Interviewer: What is the target, and what is the site like?

Designer: It is a dehydrogenase from Alphaproteobacteria, possibly a single domain of it. The site spans helices, strands and loops, mixing hydrophobic and charged side chains.

Interviewer: The target sequence is: MAAEEKPNPLRVAISGAAGAIGAATARVFAARGASLVLIDRDEAALSGLRHALGEAVAQVVVCDQAAGEETARALREIGVVDVFVNNAGVLLRKPLLETDDDDIAHVLNVNVVGATRMAIGMARAMRAAGRPGVILNVSSHQAFVGGMGRGIYSMSKAALVQFTRTAGAEWAPHGIRVIGLAPGPVGSPLMDDVMADPARREAVLSRLPLGRLMTQEEIAGLIHEMCSGRMACVIGQTLIADGGAMLS

The starting design, a 64-residue minibinder, is: MDVEFLDDVLDIVSEAGFKDTAIEISGKYKIILENKNGKKVTIEADESDVESKLKKAINEDLKP

Predicted complex (target, then binder):
């Protein structure tokens, strides 16, 4: 093997990059030599993440994916990537009988319309360049259960699970692999404070067969592994990584 | 923006006996928490302060 062979670094785009899972994912890919494109609507948080990750960051793109013109601009600026981690999303927790039309539109415009626009745009760039690629859609374990108060949020994440199946089947002939990850409860300093009370800790952990919360790092590690060539035959599936929460 | 994280935090809060509603519009959050005694607090926040306001509400404003 000649010493002159230098593999090109993977070009990895991450939406929702400034969030906890997004930032952990950026760190994992950076540690393995990827060239990062960081996408988020929060410019200040992106600037902080770029500073922390240094030369691993090839590009920062400010984008609110609810806005079609912003997604179109972002896709033109980014061009082709090897991996897209489709992680941006918004929250709604509200009883369905109290949900109004603006609530529905807001969640669907970001979590469904925006997410699918980004995935399709990334896939078009991969196809036009004649290059293989991977798209990983971050859903939620809530896509698989009837969780109280999350009807529209859960519906949006279930839509992304179904999109993952269809895009996976359609784009595999073009060398574009589409997969999903459905994370469950992830620990944080705020969760540690809440769980300092023994009764609250017991209430939380009794629903987790694994006996602990997930970490941001292990979820990011799963994202990285699922995007690897060792997972090449995994097409259109969504892995549930919730410590068994939905089984108990 | 990490909505999966906030959703998970609110699950833990709910399992601890609080009721909640939450919505995010354009980086602004409105969260209503209610303890077991029916005492309510409304939190209006942005991404820079939503976590600290949640902590204050849970540990201080909604004590039994």
């Amino acid at each position: 093997m000649a010493a002159e062979e230098k593999p090109n670094p993977l070009r990895v785009a991450i939406s929702g990059a400034a969030g906890a899972i997004g930032a952990a994912t950026a760190r994992v890919f950076a540690a393995r030599g990827a060239s990062l494109v960081l996408i988020d609507r929060d410019e200040a948080a992106l600037s902080g993440l770029r500073h922390a990750l240094g030369e691993a960051v090839a590009q920062v793109v400010v984008c609110d994916q609810a806005a079609g013109e912003e997604t179109a601009r972002a896709l033109r600026e980014i061009g082709v990537v090897d991996v897209f981690v489709n992680n941006a999303g918004v929250l709604l927790r509200k009883p369905l009988l109290e949900t109004d039309d603006d609530d529905i539109a807001h969640v669907l415009n970001v979590n469904v319309v925006g997410a699918t626009r980004m995935a399709i745009g990334m896939a078009r760039a991969m196809r036009a360049a004649g290059r293989p690629g991977v798209i990983l859609n971050v859903s939620s374990h809530q896509a698989f259960v009837g969780g109280m108060g999350r009807g529209i949020y859960s519906m949006s994440k279930a839509a992304l699970v179904q999109f993952t199946r269809t895009a996976g089947a359609e784009w595999a002939p073009h060398g574009i692999r589409v997969i999903g990850l459905a994370p469950g409860p992830v620990g944080s300093p705020l969760m540690d404070d809440v769980m300092a009370d023994p009764a609250r800790r017991e209430a939380v952990l009794s629903r987790l067969p694994l006996g602990r919360l997930m970490t941001q790092e292990e979820i990011a590690g799963l994202i990285h592994e699922m995007c690897s060539g060792r997972m090449a035959c995994v097409i259109g599936q969504t892995l549930i990584a919730d410590g068994g929460a939905m089984l108990s | 923006m990490d909505v999966e994280f906030l959703d998970d935090v609110l699950d833990i809060v709910s399992e601890a006996g609080f009721k909640d509603t939450a919505i995010e519009i354009s980086g602004k959050y409105k969260i209503i928490l209610e303890n077991k005694n029916g005492k309510k607090v409304t939190i209006e926040a942005d991404e820079s302060d939503v976590e600290s306001k949640l902590k204050k509400a849970i540990n201080e404003d909604l004590k039994p």

How much is known about this pair?

Designer: All structures and binding effects here, however plausible, are computed and not measured. The starting design has no reliably predicted placement on the target. It is our baseline until a mutant improves on it.

Interviewer: What is the expected effect of changing the binder by Asp8Glu, Thr21Ser and Lys55Ile?

Designer: Essentially no effect on binding is expected, so the baseline stays. The changes sit in the first helix, first strand and second helix respectively. Placement remains uncertain, leaving no contacts to interpret.

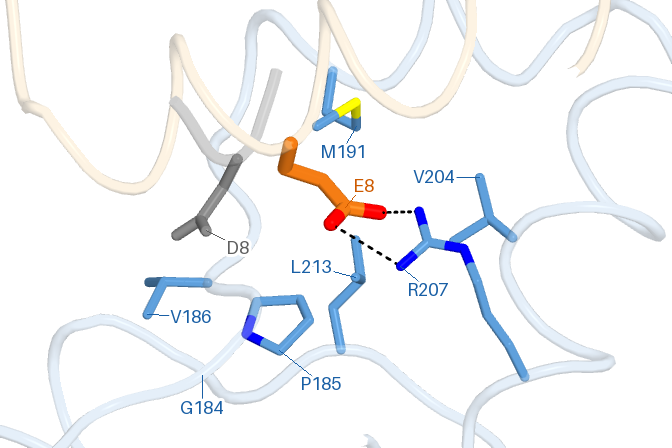
Asp8Glu with target Pro185, Met191 and Arg207, showing the old side chain in gray, the new in orange and target residues in blue. Throughout, dashed lines are the polar contacts of just the one model drawn; the discussion ignores those that don't recur across predictions.

Interviewer: Do Asp2Tyr, Ala22Tyr and Gly27Trp help or harm?

Designer: They harm predicted binding and are dropped. They put aromatics in two loops and the first strand, but neither design docks convincingly, so the cause is unclear.

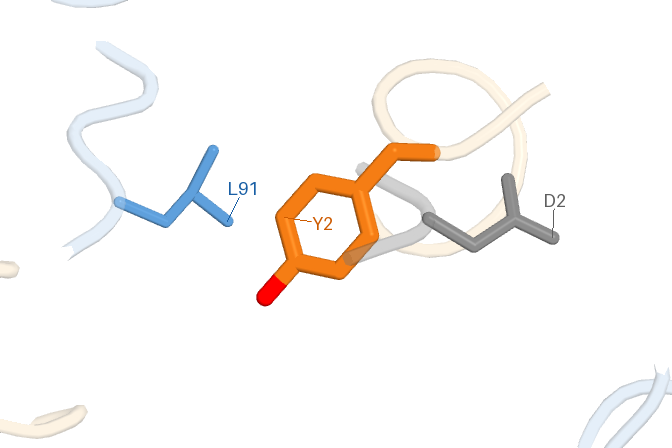
Asp2Tyr with target Leu91, the old binder laid onto the new pose.

Interviewer: Briefly, what do Leu10Met, Ile12Tyr and Ile25Ser do?

Designer: They have no real predicted effect and are not kept. With two changes in the first helix and one in the first strand, the binder still lacks a settled position.

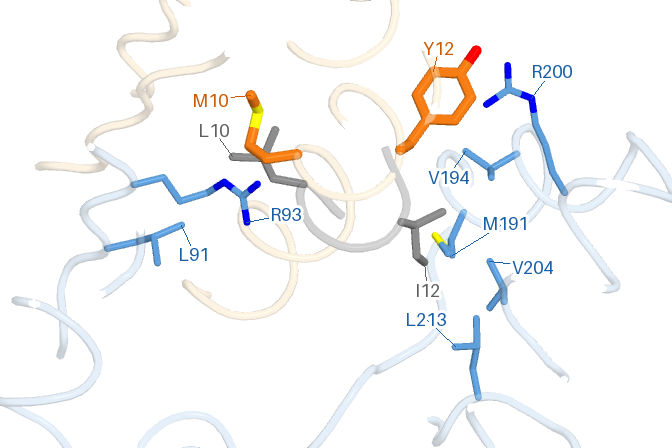
Ile12Tyr and Leu10Met with target Arg93, Met191 and Val204.

Interviewer: Gain, loss or no change from Phe5Ala with Asp8Glu?

Designer: A predicted gain, making this the baseline. The first helix now has a defined position. Its Ala5 grazes target residues Val186 to Ser188, while its Glu8 lies against target Pro185, Met191 and Leu213 and forms a salt bridge with Arg207. Asp8Glu brings no gain with its earlier partners, so removing the bulky ring may matter, but neither change is isolated.

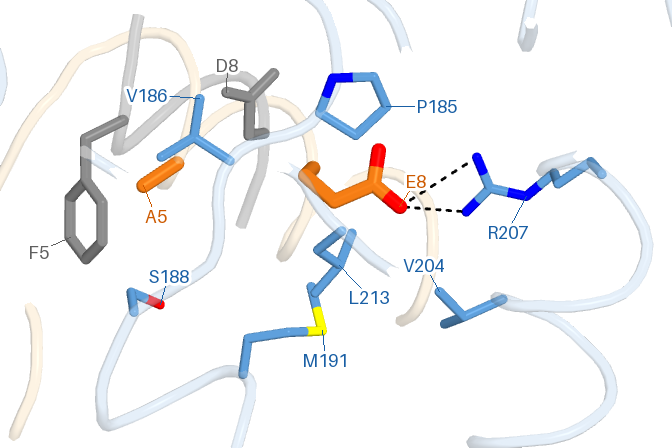
Asp8Glu and Phe5Ala with target Pro185, Val186, Met191 and Arg207.

Interviewer: How does Ile23Leu affect the bound state?

Designer: Its modelled stability is about the same, so isoleucine stays. Either side chain reaches target Leu92 from the first strand, although binder Glu51 loses contact with target Leu190 in the mutant.

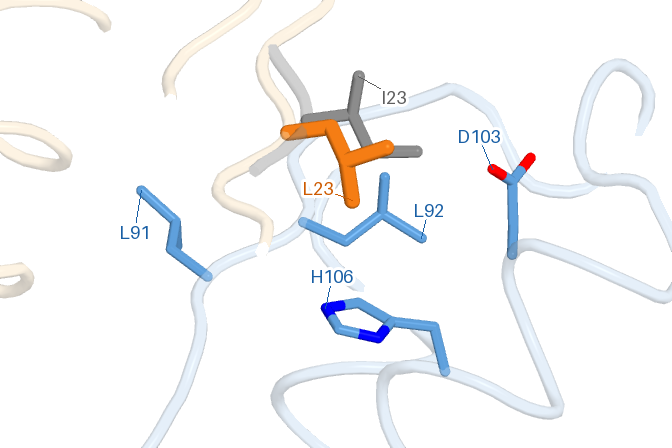
Ile23Leu with target Leu92 and His106.

Interviewer: What should we expect from Ser26Phe?

Designer: It is expected to diminish binding and is discarded. This loop serine only brushes target His106, yet with phenylalanine the binder's placement becomes uncertain. A large ring may not fit here.

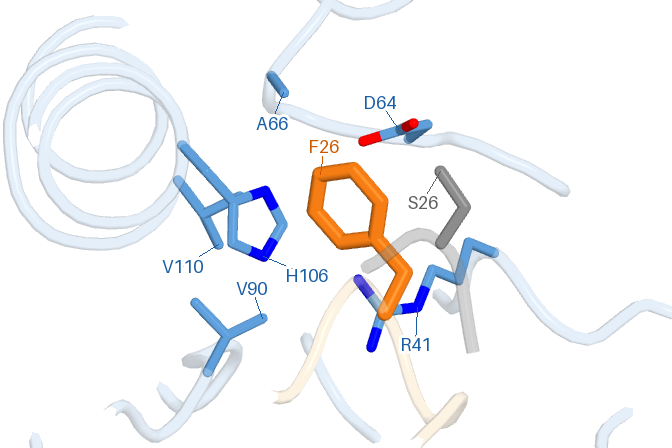
Ser26Phe laid onto the earlier design's pose, with target Arg41, Val90 and His106.

Interviewer: Tell me plainly whether Asp2Ser, Glu24Gln and Ile25Asp help or harm.

Designer: They help greatly in the prediction, and all enter the baseline. Beforehand, the strand's Glu24 pairs with target Arg41, and its Ile25 rests on target His106. Now Asp25 takes over that salt bridge, touches target Val90 and hydrogen-bonds to His106, while Gln24 bonds backbone to backbone with target Leu91.

Binder residue 2, in a loop, loosens its hold on target Ala20 and Ile21, and binder Glu4 loses hydrogen bonds to target Ser140 and Tyr153. Moving the charge along by one residue plausibly allows better strand pairing, though no change can take sole credit.

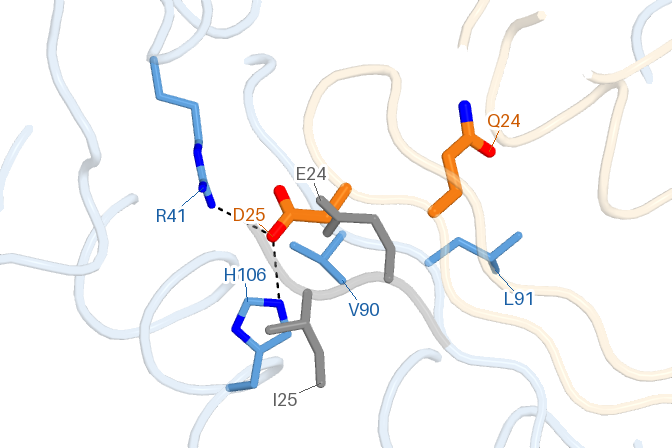
Glu24Gln and Ile25Asp with target Arg41, Val90, Leu91 and His106.

Interviewer: In brief, what about Ile12Leu with Asp25Ile?

Designer: They severely impair predicted binding and are dropped. Binder residue 25 still touches target His106 but loses its hydrogen bond there and its salt bridge to Arg41. In the first helix, Leu12 retains contact with target Val204 and adds Met191 and Val194, so losing aspartate seems the likelier cause.

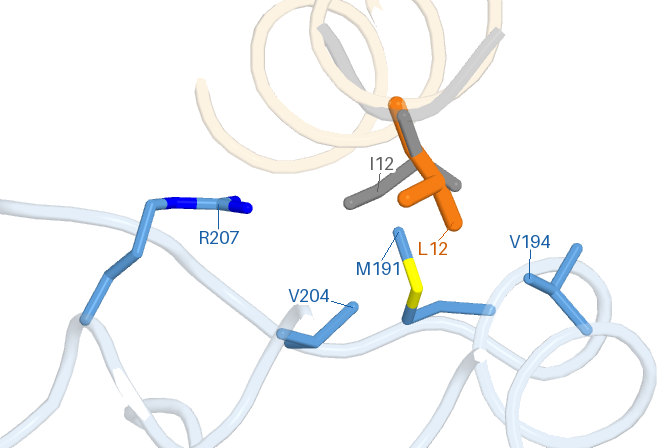
Ile12Leu with target Met191, Val194 and Val204.

Interviewer: Is Leu54Ile a gain, a loss or neither?

Designer: Neither, by prediction, so the baseline stands. Both of these similarly sized hydrophobic side chains meet target Leu190 from the second helix.

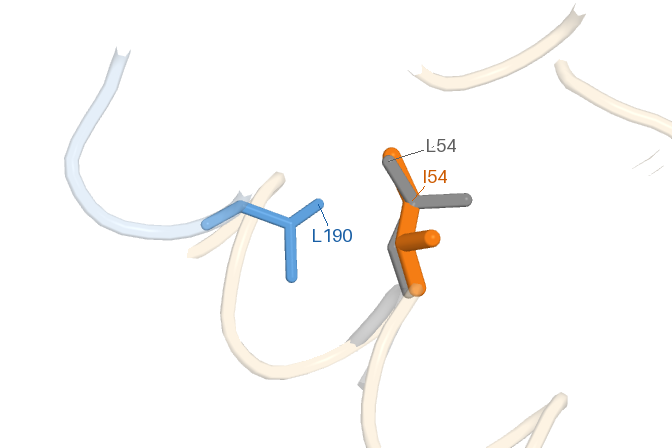
Leu54Ile with target Leu190.

Interviewer: How would you characterise the impact of Glu15Gln?

Designer: The bound state is predicted to be about as stable, and glutamate stays. This first-helix position trades a salt bridge with target Arg207 for faint contact with Ala203 and Arg207, suggesting that this bridge contributes little.

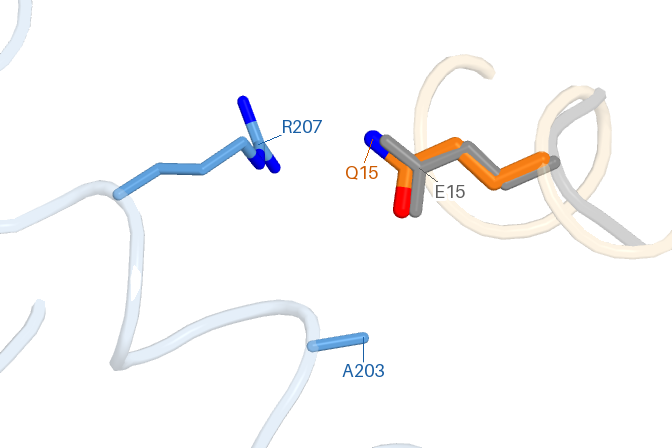
Glu15Gln with target Ala203 and Arg207.

Interviewer: What is the expected effect of Ala16Met?

Designer: It is expected to enhance binding and joins the baseline. Alanine at this first-helix position makes no lasting target contact, whereas methionine just reaches target Arg200. Binder Ala5 also settles against target Val186. These modest contacts may explain only part of the gain.

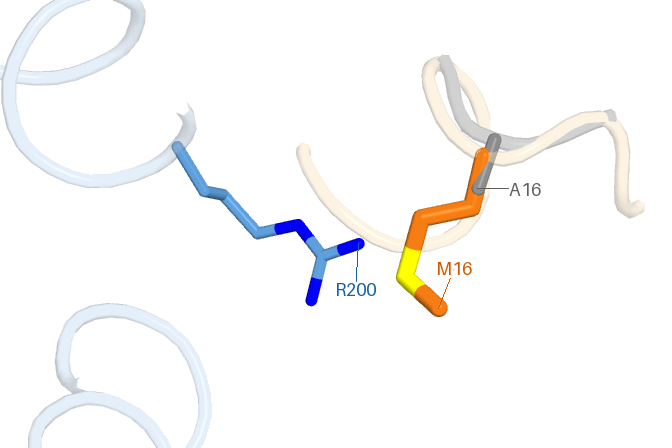
Ala16Met with target Arg200.

Interviewer: Do Leu10Phe and Glu51Asp help or harm?

Designer: They harm predicted binding badly, and neither is kept. Residue 10 in the first helix leans on target Arg93 either way. In the second helix, Glu51 sits against target Pro189 and Leu190 and hydrogen-bonds to the latter's backbone, while the shorter aspartate loses the bond and hardly reaches them. That may be the cause, though the phenylalanine could contribute.

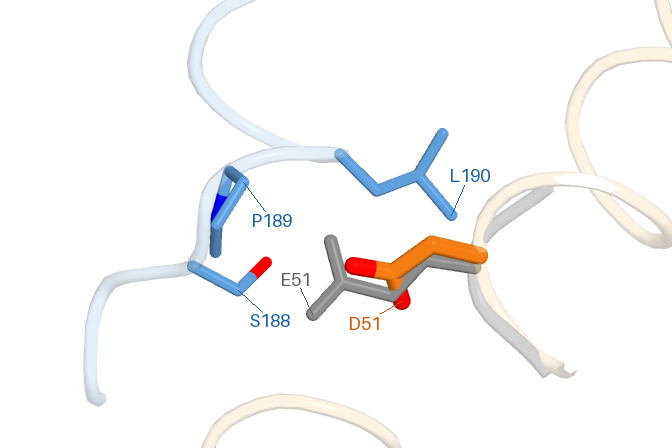
Glu51Asp with target Pro189 and Leu190.

Interviewer: Briefly, Asp11Arg with Asp25Ile?

Designer: They sharply impair modelled binding and are discarded. The first helix's Asp11 forms salt bridges with target Arg93 and Arg150; arginine instead puts positive charge near target Arg150 and Arg207. Binder residue 25 again loses its polar bonds, and binder Asp7 loses a backbone hydrogen bond to target Arg93. Both changes plausibly hurt, in unknown proportions.

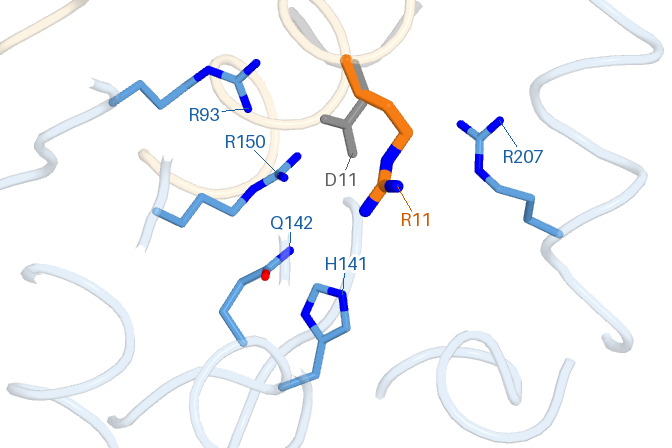
Asp11Arg with target Arg93, Arg150 and Arg207.

Interviewer: Gain, loss or no change from Glu8Asp?

Designer: A predicted loss, so glutamate stays. Aspartate keeps contact with target Pro185 but not Met191 or Leu213, and binder Ala5 loses its packing against target Val186. The charge is identical, so glutamate's extra carbon probably matters for reaching this hydrophobic patch.

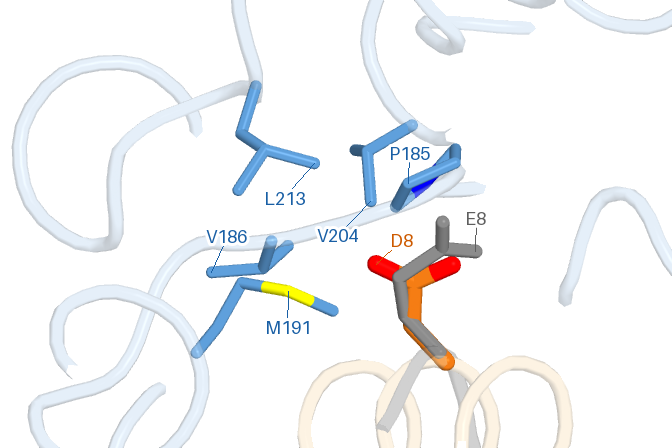
Glu8Asp with target Pro185, Met191 and Leu213.

Interviewer: What does Ile23Leu do to the bound state of the present baseline?

Designer: Predicted stability is again little altered, and isoleucine remains. Leucine exchanges target Val90 for Leu92 and His106, while binder Ala22 gains contact with target Arg93. The two arrangements appear comparable.

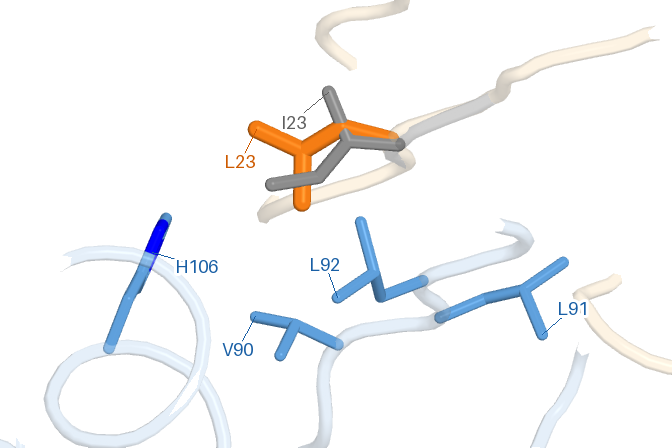
Ile23Leu with target Val90, Leu92 and His106.

Interviewer: What is expected of Glu4Phe?

Designer: No appreciable effect on binding is expected, and it is not adopted. From the first helix, the ring keeps glutamate's contacts with target Pro183 and Val186 and adds Ile21, Val138 and Ser140. The contacts do not explain why this broader packing brings no benefit.

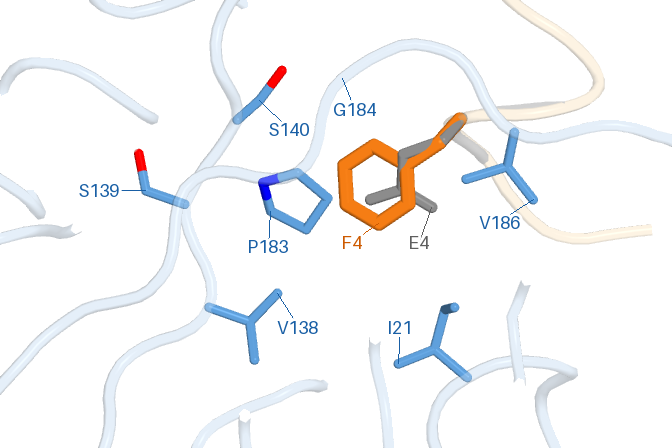
Glu4Phe with target Ile21, Val138, Pro183 and Val186.

Interviewer: Do Ser26Gly and Leu54Ile help or harm?

Designer: They help predicted binding, and both are kept. Binder residue 26 gives up target Arg41 for a light touch on Gly89, binder Ile23 gains target His106, and binder residue 54 stays on target Leu190. Leu54Ile alone is neutral on an earlier baseline, which points to glycine, perhaps because a smaller, more flexible residue lets the loop settle.

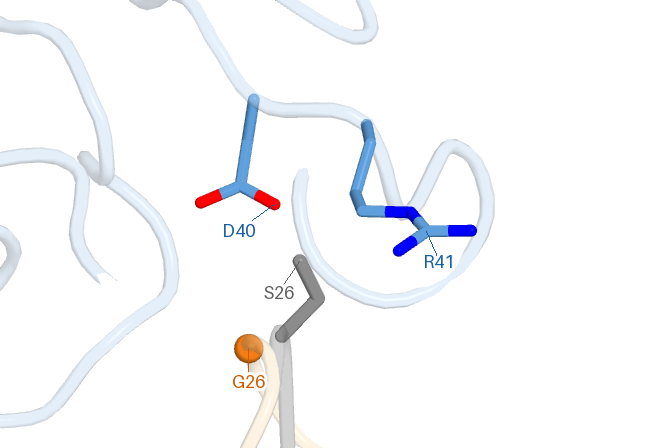
Ser26Gly with target Asp40 and Arg41.

Interviewer: Which design is best overall?

Designer: That mutant, which carries Asp2Ser, Phe5Ala, Asp8Glu, Ala16Met, Glu24Gln, Ile25Asp, Ser26Gly and Leu54Ile. It is predicted to bind far better than the start, with a confidently modelled interface. Its sequence is: MSVEALDEVLDIVSEMGFKDTAIQDGGKYKIILENKNGKKVTIEADESDVESKIKKAINEDLKP

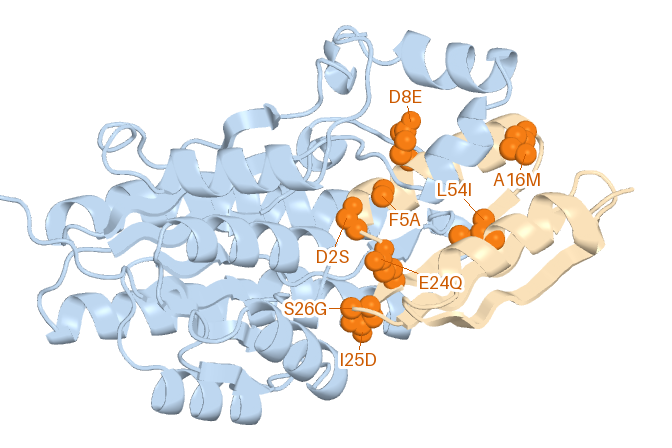
The whole final complex, with the target pale blue, the binder pale orange and side chains that differ from the start as orange spheres.

Interviewer: What does this target want from a binder?

Designer: The predictions favor acidic side chains facing its arginines, with hydrophobic packing alongside. On the binder's first helix, Asp7 and Asp11 pair with target Arg93 and Arg150, and Glu8 has the length to reach target Met191 and Leu213. Binder Val9 and Ile12 cover the patch around target Met191, with a small residue at 5 and methionine at 16 completing the favored helix.

The first strand pairs its backbone with target Leu91 and Arg93. The favored binder has isoleucine or leucine at 23, aspartate at 25 for target Arg41 and His106, and glycine following at 26. On its second helix, Glu51 and leucine or isoleucine at 54 hold target Leu190.

The predictions argue against shortening binder Glu8 or placing a bulky ring at 26. Less certainly, since these changes come in pairs, they also disfavor shortening Glu51, putting positive charge at 11, or replacing Asp25 with a hydrophobic side chain.